Q: The target is a DUF3562 domain-containing protein from Microbacteriaceae, and the binder is an antibody Fv.

Target sequence: MATDVDYDQIIRDSTEQLRTKYPDRPEAELRAVVEEELATLRDATVQDYLSVLTVRAAKKRIKVERRAD

Starting design: VH: EVQLLESGGGLVQPGGSLRLSCAASGFTFSSYLMSWVRQAPGKGLEWVSSIIDDDDITYYADSVKGRFTISRDNSKNTLYLQMNSLRAEDTAVYYCARDMNPLYLDEVDEDVWGQGTTVTVSS VL: QAVLTQPASLSASPGASASLTCTLRSGISVRYYSIYWYQQKPGSPPQYLLRYNPNSPKQQGSGVPSRFSGSKDASANAGILLISGLQSEDEADYYCMINHHFSRVFGGGTKLTVL

Modelled complex:
């Protein structure tokens, strides 16, 4: 039985955090990364950390992309 | 045995700076979100700042944003708080706290707090 | 308006139960938050007691007796710490906390007196 989770709020909060960090990237691009990373984390049994883990995963992915540029 | 030991507190004039340190032992330091929490004399607990990893994923309370910088050195198992432009209202006991273990999503470790280090900002 | 509100004090007798409340501000629903609880005795740092969210793994701190338990009251928009079988050593300050918008937000604390 899943804990009540406001996934839309997590996506909004995580995307806004990334917009502050990467103002040179389109919001739609940042949201897509957030949605993809959150999708891989949704099976976690402890839901408190989803926002934190999503931002961390998204940032690491973006950091790798910047190095390749 | 998990231990956190803060140091670097002291008496400083308004506008001054201090750097707090927190030496960690007994756990895999690099796997944990770390936080600073303060408590002014006779007052409640106030979160100050958190750092997720050795990268630049950091968060600050509005009251300290722009003046305080949290950082960590995972090779030394040490958490830092650089405090600049100190004000009288920054006077508090500052606690180092181990928050969560992001590598273990099915298990949340308990918070562990240090004994605190006292910062007094006074003329 | 404070994000978390706790009564300043509460008294209860040894052997009785105490119910400590942590009320979230209007517009912030307790439904979506784990409620963390901490105990602080004079001259000591706070100690983690437990985390409560229904259907999550129980998160009792090391050495915290089972007579400490958490719950939520949705109609009151509050988290609750229940301490049953009160002992004199339970006299302390108790803080609640939530993770809100990447911030750790604490309540003002409740001083529990065991009479």
């Amino acid at each position: 039985m899943a804990t009540d989770v406001d996934y839309d709020q997590i996506i909004r909060d995580s995307t806004e955090q990334l917009r502050t960090k990467y103002p040179d990237r389109p919001e739609a691009e940042l949201r897509a990364v957030v949605e993809e990373e959150l999708a891989t984390l949704r099976d976690a049994t402890v839901q408190d950390y989803l926002s934190v883990l999503t931002v961390r995963a998204a940032k690491k992915r973006i950091k790798v992309e910047r190095r390749a540029d | 045995e998990v231990q956190l030991l803060e140091s670097g507190g002291g008496l400083v004039q308004p506008g001054g700076s201090l750097r707090l340190s927190c030496a960690a032992s007994g756990f895999t330091f690099s796997s944990y979100l770390m936080s600073w929490v303060r408590q002014a004399p006779g007052k409640g607990l106030e979160w100050v700042s958190s750092i997720i990893d050795d990268d630049d994923i950091t968060y600050y309370a509005d009251s300290v944003k722009g003046r305080f910088t949290i950082s960590r050195d995972n090779s030394k198992n040490t958490l830092y708080l650089q405090m600049n432009s100190l004000r009288a209202e920054d006077t508090a006991v500052y606690y180092c706290a181990r928050d969560m273990n992001p590598l273990y999503l099915d298990e949340v470790d308990e918070d562990v707090w240090g004994q605190g280090t006292t910062v007094t900002v006074s003329s | 308006q404070a994000v978390l509100t706790q009564p300043a004090s509460l008294s209860a007798s040894p052997g009785a139960s105490a119910s400590l409340t942590c009320t979230l501000r209007s517009g912030i629903s307790v439904r979506y938050y784990s409620i963390y609880w901490y105990q602080q005795k004079p001259g000591s740092p706070p100690q983690y007691l437990l985390r409560y969210n229904p259907n999550s793994p129980k998160q009792q701190g090391s050495g915290v007796p089972s007579r400490f338990s958490g719950s939520k009251d949705a109609s009151a928009n509050a988290g609750i710490l229940l301490i049953s079988g009160l002992q004199s050593e339970d006299e302390a300050d108790y803080y609640c906390m939530i993770n809100h918008h990447f911030s750790r937000v604490f309540g003002g604390g409740t001083k529990l007196t065991v009479l």

How does this design sit on the target?

A: Every structure and change in binding here comes from computation rather than measurement. Numbering runs sequentially along each chain, without an antibody scheme.

In CDR-H2, heavy-chain Asp53, Asp55 and Asp56 form salt bridges with the target's Lys21, Arg56, Lys59, Lys60 and Lys63. CDR-H3 lies against the target loop around Ala44 to Tyr49 and the helix that follows. The light chain meets the target's N-terminal stretch, surrounds target Asp48 with polar groups, and sets CDR-L3 against two helices.

Q: Heavy-chain Asp56 pairs with target Lys21 and Lys59. What does D56M do?

A: It underperforms the starting design in silico. No reliable pose emerges, so the methionine's contacts are unknown. Losing a negative charge between two lysines is the likely cost.

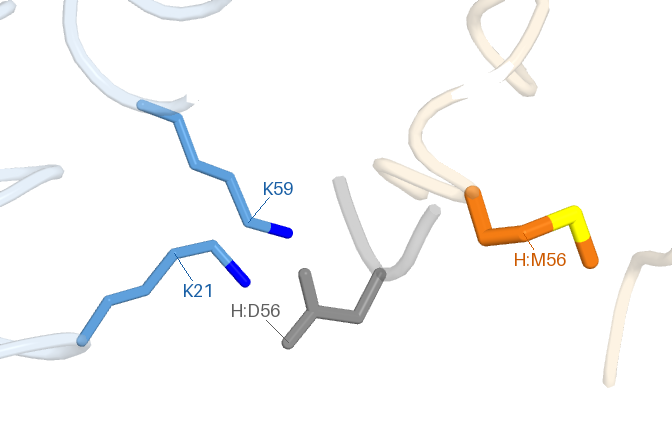
Heavy-chain D56M beside target Lys21 and Lys59, with the old side chain gray, the new one orange and target residues blue. Each close-up shows one of several predicted models, with close polar atoms joined by dashes; the discussion ignores those that don't recur across predictions.

Q: In CDR-H3, heavy-chain Pro102 grazes target Leu53, and heavy-chain Val108 just reaches target Val46. What about P102I+V108F?

A: Predicted binding is stronger, making this candidate the running best. The phenylalanine rests against target Val46, while the isoleucine only skims target Leu53 and Arg56. Light-chain Arg104 also gains a hydrogen bond to target Tyr49. Better hydrophobic coverage may explain the gain, though neither swap is isolated.

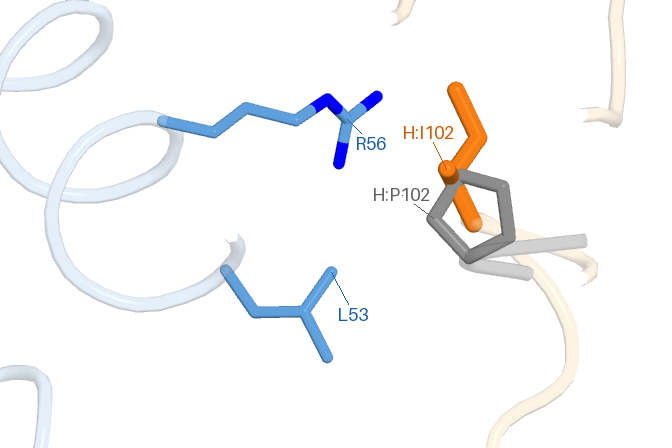
Heavy-chain P102I with target Leu53 and Arg56.

Q: Light-chain Phe102, in CDR-L3, lies across target Asp13, Gln17, Ser51, Val52 and Val55. How does F102L fare?

A: The swap is predicted to be damaging. Leucine keeps the middle of that patch but lets go of target Asp13 and Val55, although heavy-chain Tyr59 picks up target Gln17. The broad ring probably spans the two helices better than a smaller, branched side chain.

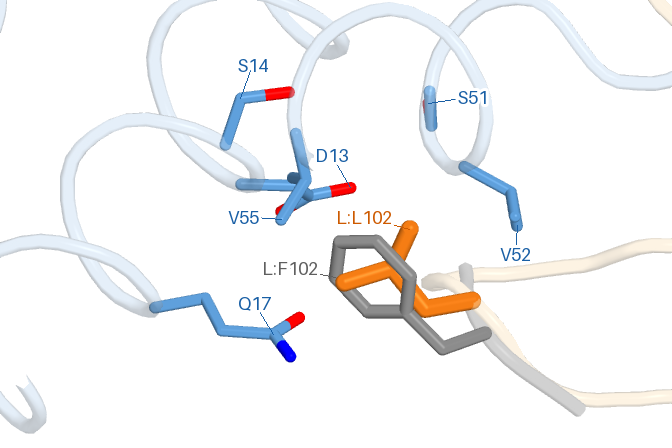
Light-chain F102L with target Asp13, Ser14, Gln17, Ser51, Val52 and Val55.

Q: Light-chain Tyr36 in CDR-L1 and Asn99 in CDR-L3 hydrogen-bond to target Asp48 and Tyr49, respectively. And Y36W+N99S?

A: Predicted binding is weaker than for the running best. Both new side chains touch the target loop, but neither keeps its hydrogen bond, and heavy-chain Leu105 loses its backbone bond to target Val46. Simple contact seems a poor substitute for well-aligned polar groups here.

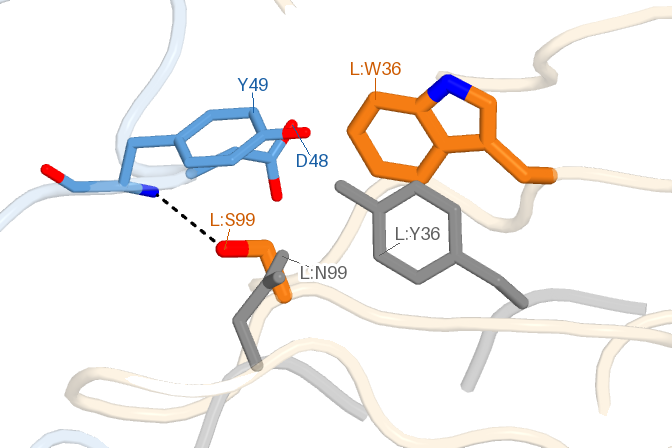
Light-chain Y36W+N99S with target Asp48 and Tyr49.

Q: Heavy-chain Ile57 in CDR-H2 leans on target Arg56 and Lys59, while light-chain Asn55 in CDR-L2 brushes target Met1, Ala2 and Thr3. What comes of heavy-chain I57Y + light-chain N55I?

A: This candidate underperforms by a wide margin in silico. The tyrosine adds contact with target Lys60 and a hydrogen bond to Lys63, and the isoleucine meets target Asp4. Elsewhere, however, contacts with target Ala44, Thr45 and Tyr49 are lost. The local gains may come at the expense of seating on that loop.

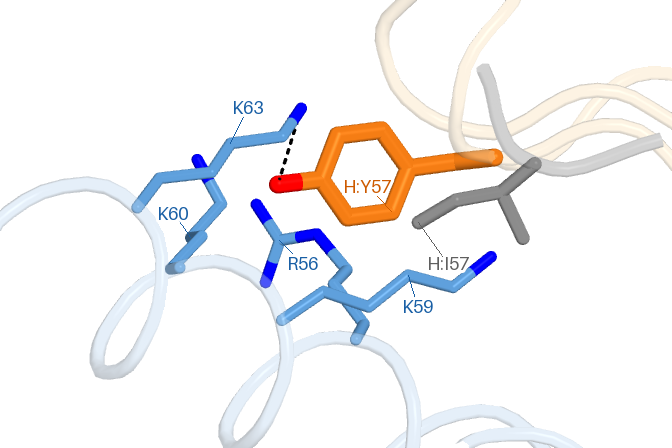
Heavy-chain I57Y with target Arg56, Lys59, Lys60 and Lys63.

Q: In CDR-H3, heavy-chain Met100 sits against target Tyr49 and Leu53, and heavy-chain Asp106 lightly touches target Ala44 and Thr45. What about M100L+D106H?

A: The pair is predicted to be tolerated, with no clear change, and is not carried forward. Leucine additionally reaches target Val46, and histidine makes a backbone hydrogen bond with target Thr45. Heavy-chain Asp56 loses salt bridges, so gains and losses may cancel.

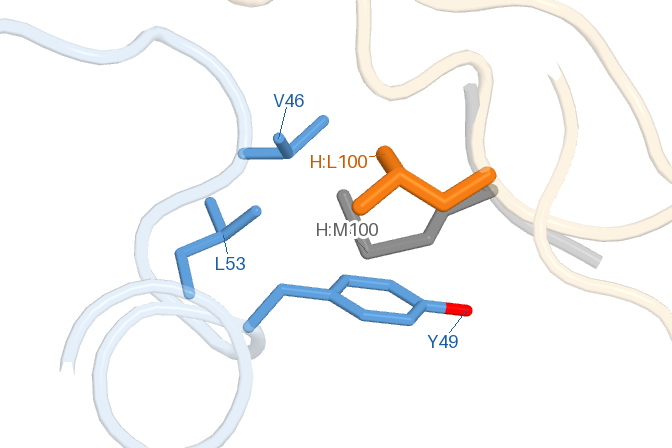
Heavy-chain M100L with target Val46, Tyr49 and Leu53.

Q: Heavy-chain Ile52 in CDR-H2 covers target Val52, as heavy-chain Phe108 covers target Val46. How does I52T+F108D compare?

A: It underperforms the running best in silico. Threonine hardly reaches its valine, and aspartate finds no stable partner. The salt bridge from light-chain Arg51 to target Asp48 also goes. Both valines probably prefer nonpolar neighbors, but the cost cannot be divided between the swaps.

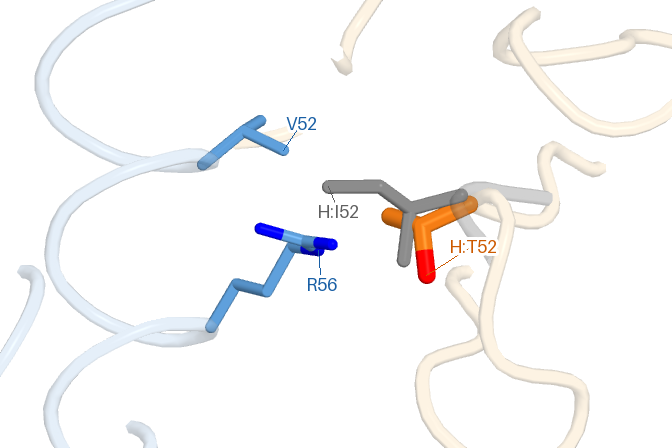
Heavy-chain I52T with target Val52 and Arg56.

Q: Light-chain Tyr32 in CDR-L1 lies along target Asp4, Val5 and Asp6. What happens with Y32L?

A: Predicted binding weakens. Leucine misses target Asp6, and neighboring light-chain Arg31 loses its salt bridge to target Asp4. The longer, flat tyrosine may help hold this stretch of the target in position.

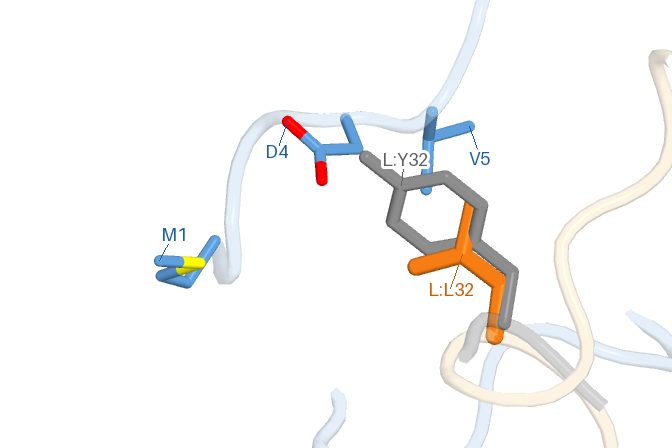
Light-chain Y32L, with the old binder laid onto the new pose, near target Met1, Asp4 and Val5.

Q: Heavy-chain Ile102 and Leu103 in CDR-H3 both graze target Arg56, and the isoleucine also skims target Leu53. What does I102Q+L103E give?

A: The pair is predicted to be damaging. Glutamine nevertheless settles against target Arg56, and glutamate forms a salt bridge with it, so the contacts do not explain the result. One possibility is that stripping water from these polar groups costs more than they recover.

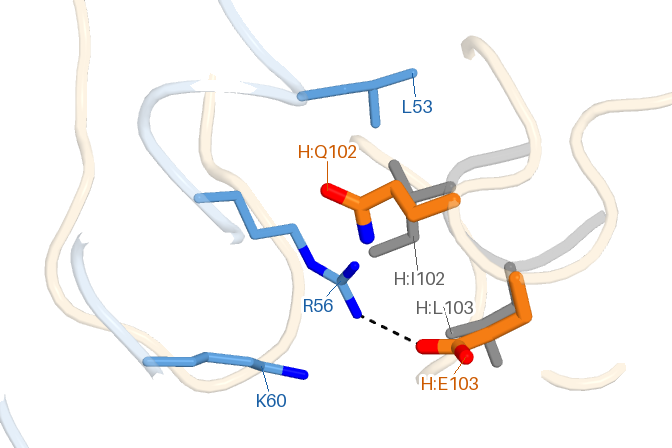
Heavy-chain I102Q+L103E with target Leu53, Arg56 and Lys60.

Q: With heavy-chain Ile52 on target Val52 and light-chain Asn55 brushing the target's N-terminus, what about heavy-chain I52E + light-chain N55I?

A: Predicted binding is far weaker. The pose shifts, both new side chains make only glancing contact, and heavy-chain Leu105 loses its hold on target Ala44 and the Val46 backbone. A charge beside valine is plausibly unfavorable. N55I has now appeared in two large drops, which makes it suspect without isolating it.

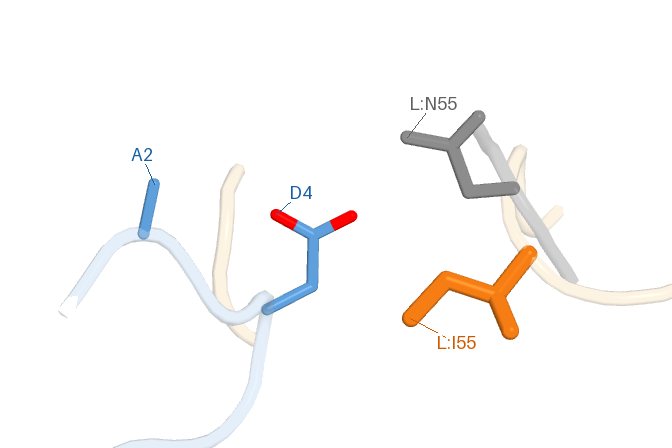
Light-chain N55I with target Ala2 and Asp4.

Q: Heavy-chain Asp53 forms a salt bridge with target Arg56, and light-chain Arg31 in CDR-L1 forms one with target Asp4. How does heavy-chain D53G + light-chain R31D do?

A: In silico, it underperforms. Both bridges disappear: glycine makes no lasting contact, and the new aspartate only edges up to target Thr3 and Asp4. Repulsion between the two acids may add to the loss.

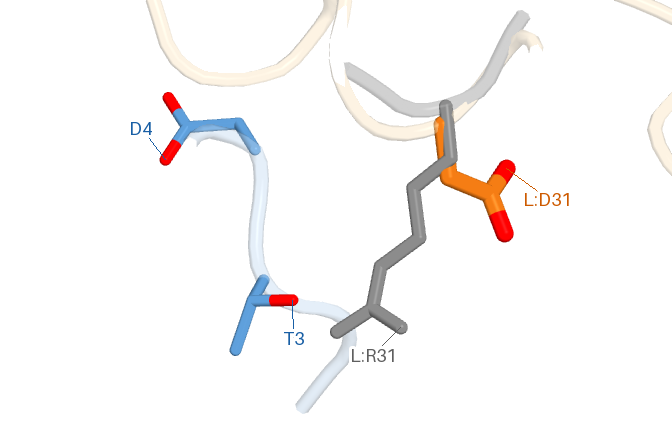
Light-chain R31D with target Thr3 and Asp4.

Q: In CDR-H3, heavy-chain Asp99 hydrogen-bonds to target Tyr49, while heavy-chain Met100 contacts target Tyr49 and Leu53. And D99N+M100Q?

A: This candidate outperforms the running best in silico and replaces it. Asparagine scarcely touches target Tyr49, while glutamine lies against target Val46 and Tyr49. Light-chain Asn99 loses its hydrogen bond to that tyrosine, but other binder residues gain packing against target Val46, Asp48 and Arg56. A closer overall fit may outweigh the lost bonds, with the credit belonging to the pair.

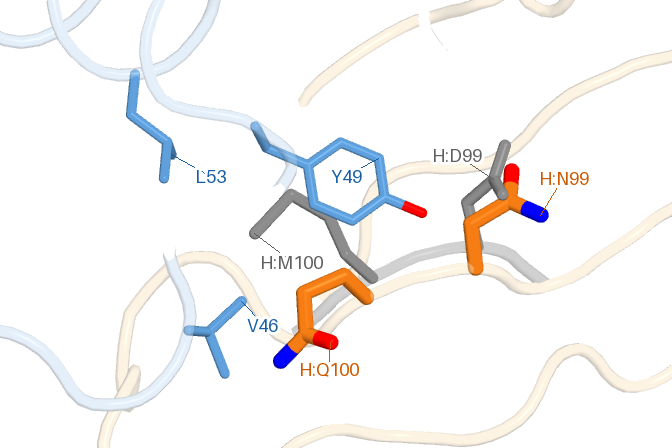
Heavy-chain D99N+M100Q with target Val46, Tyr49 and Leu53.

Q: Heavy-chain Ile57 rests on target Arg56 and Lys59, and light-chain Tyr36 both touches and hydrogen-bonds to target Asp48. What follows from heavy-chain I57M + light-chain Y36A?

A: Predicted binding is weaker. Methionine keeps the old contacts and adds target Val55, but alanine has no consistent contact. Losing the tyrosine's bond to target Asp48 is a plausible cause, although the methionine could contribute.

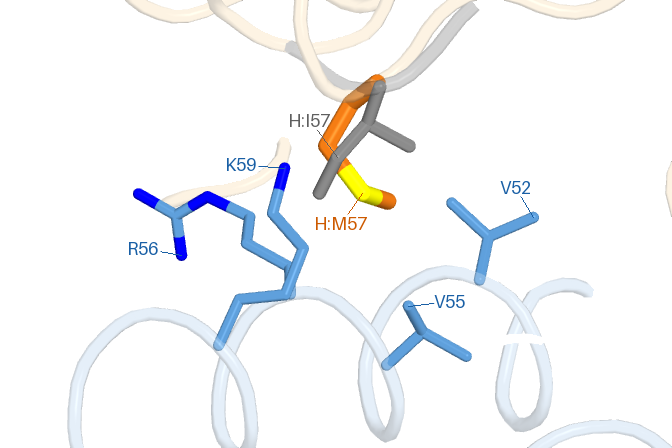
Heavy-chain I57M with target Val52, Val55, Arg56 and Lys59.

Q: Light-chain Asn99 now simply rests against target Tyr49. What does N99D change?

A: It is predicted to be tolerated, about level with the running best, which stays as it is. Aspartate makes only faint contact with the tyrosine. With the hydrogen bond already gone, there may be little for a similarly sized residue to lose.

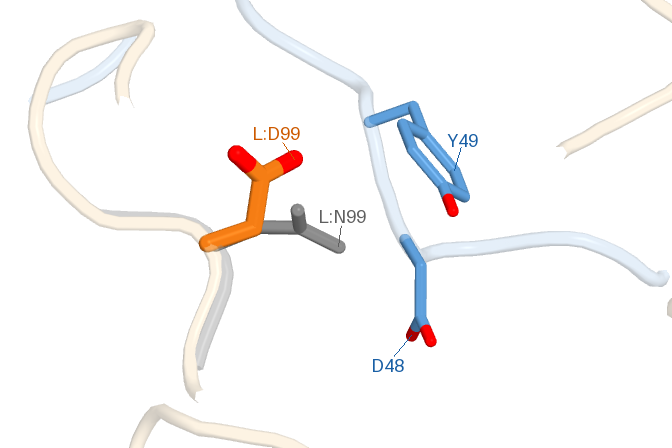
Light-chain N99D with target Asp48 and Tyr49.

Q: Heavy-chain Leu105 in CDR-H3 nestles against target Ala44, Val46 and Leu53, bonding backbone to backbone with target Thr45 and Val46. Light-chain Arg31 pairs with target Asp4. What about heavy-chain L105I + light-chain R31Q?

A: These swaps are predicted to be damaging. Isoleucine loses the packing against target Val46 and the backbone bond to Thr45, while glutamine touches target Asp4 without a salt bridge. Branching nearer the backbone, the missing charge, or both could be responsible.

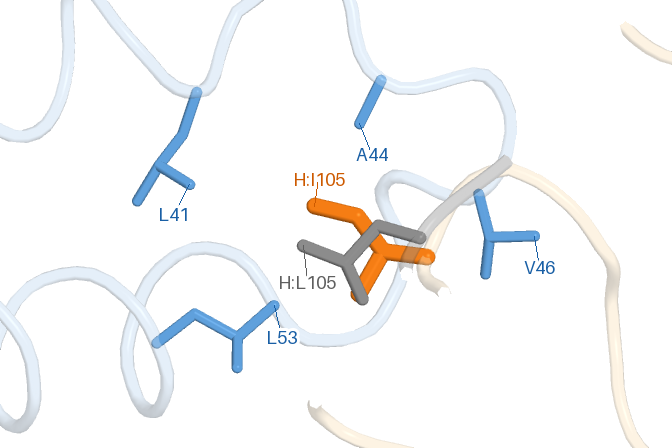
Heavy-chain L105I with target Leu41, Ala44, Val46 and Leu53.

Q: Heavy-chain Ile57 still leans on target Arg56 and Lys59. How does I57S fare?

A: The swap is predicted to be advantageous, and this candidate becomes the running best. Serine only brushes target Arg56, while light-chain Asn99 trades contact with target Tyr49 for a hydrogen bond to the target's Asp48 backbone. Local contacts do not explain the gain, though a small polar residue may suit these charged surroundings better than a bulky one.

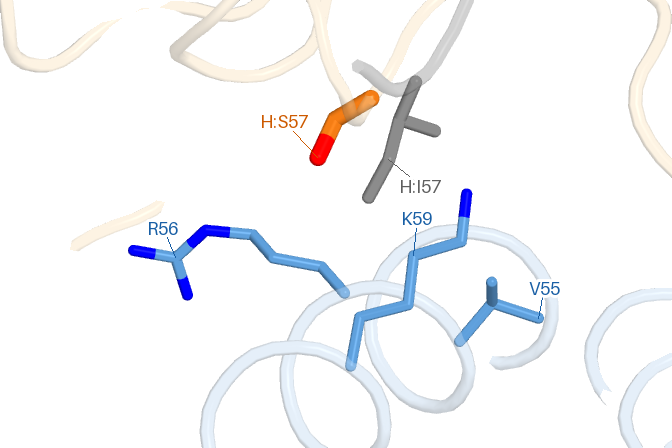
Heavy-chain I57S with target Val55, Arg56 and Lys59.

Q: Where does that leave the design?

A: The overall best carries heavy-chain I57S+D99N+M100Q+P102I+V108F with an unchanged light chain. Its predicted binding is far stronger than the starting design's, and its interface is modelled with confidence.

Final design: VH: EVQLLESGGGLVQPGGSLRLSCAASGFTFSSYLMSWVRQAPGKGLEWVSSIIDDDDSTYYADSVKGRFTISRDNSKNTLYLQMNSLRAEDTAVYYCARNQNILYLDEFDEDVWGQGTTVTVSS VL: QAVLTQPASLSASPGASASLTCTLRSGISVRYYSIYWYQQKPGSPPQYLLRYNPNSPKQQGSGVPSRFSGSKDASANAGILLISGLQSEDEADYYCMINHHFSRVFGGGTKLTVL

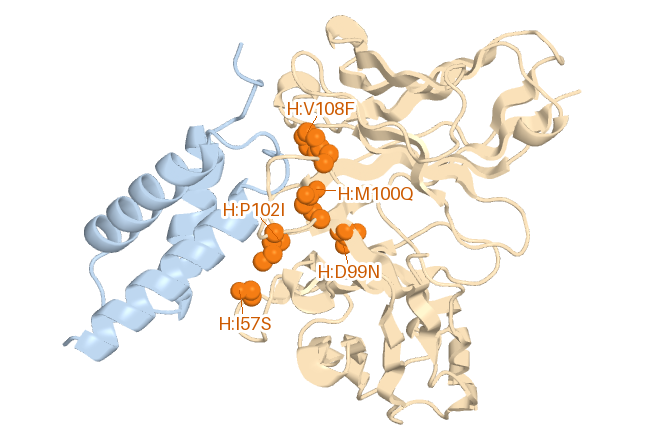
The whole final complex, with the target pale blue, the binder pale orange and side chains that differ from the start as orange spheres.

Q: What does this target want from a binder?

A: The predictions favor a close fit around the target loop from Ala44 to Tyr49. Heavy-chain Leu105 supplies nonpolar packing and backbone hydrogen bonds, alongside an aromatic ring at heavy-chain 108 and glutamine at 100. Light-chain Ser34, Tyr36 and Arg51 offer hydrogen-bond donors and a positive charge to target Asp48.

Beyond that loop, they favor aromatic rings at light-chain 32 and 102, a hydrophobic residue at heavy-chain 52 and a small polar one at heavy-chain 57. Charges are best kept complementary, with heavy-chain Asp53 and Asp56 facing the target's basic residues and light-chain Arg31 facing target Asp4.

They disfavor trimming those light-chain rings to leucine or replacing heavy-chain Asp56 with methionine. Paired swaps also argue, less directly, against isoleucine at light-chain 55, polar residues at heavy-chain 52, and replacing light-chain Arg31 or Tyr36. Added contacts tend to bring no predicted benefit when the hold on the target's central loop loosens.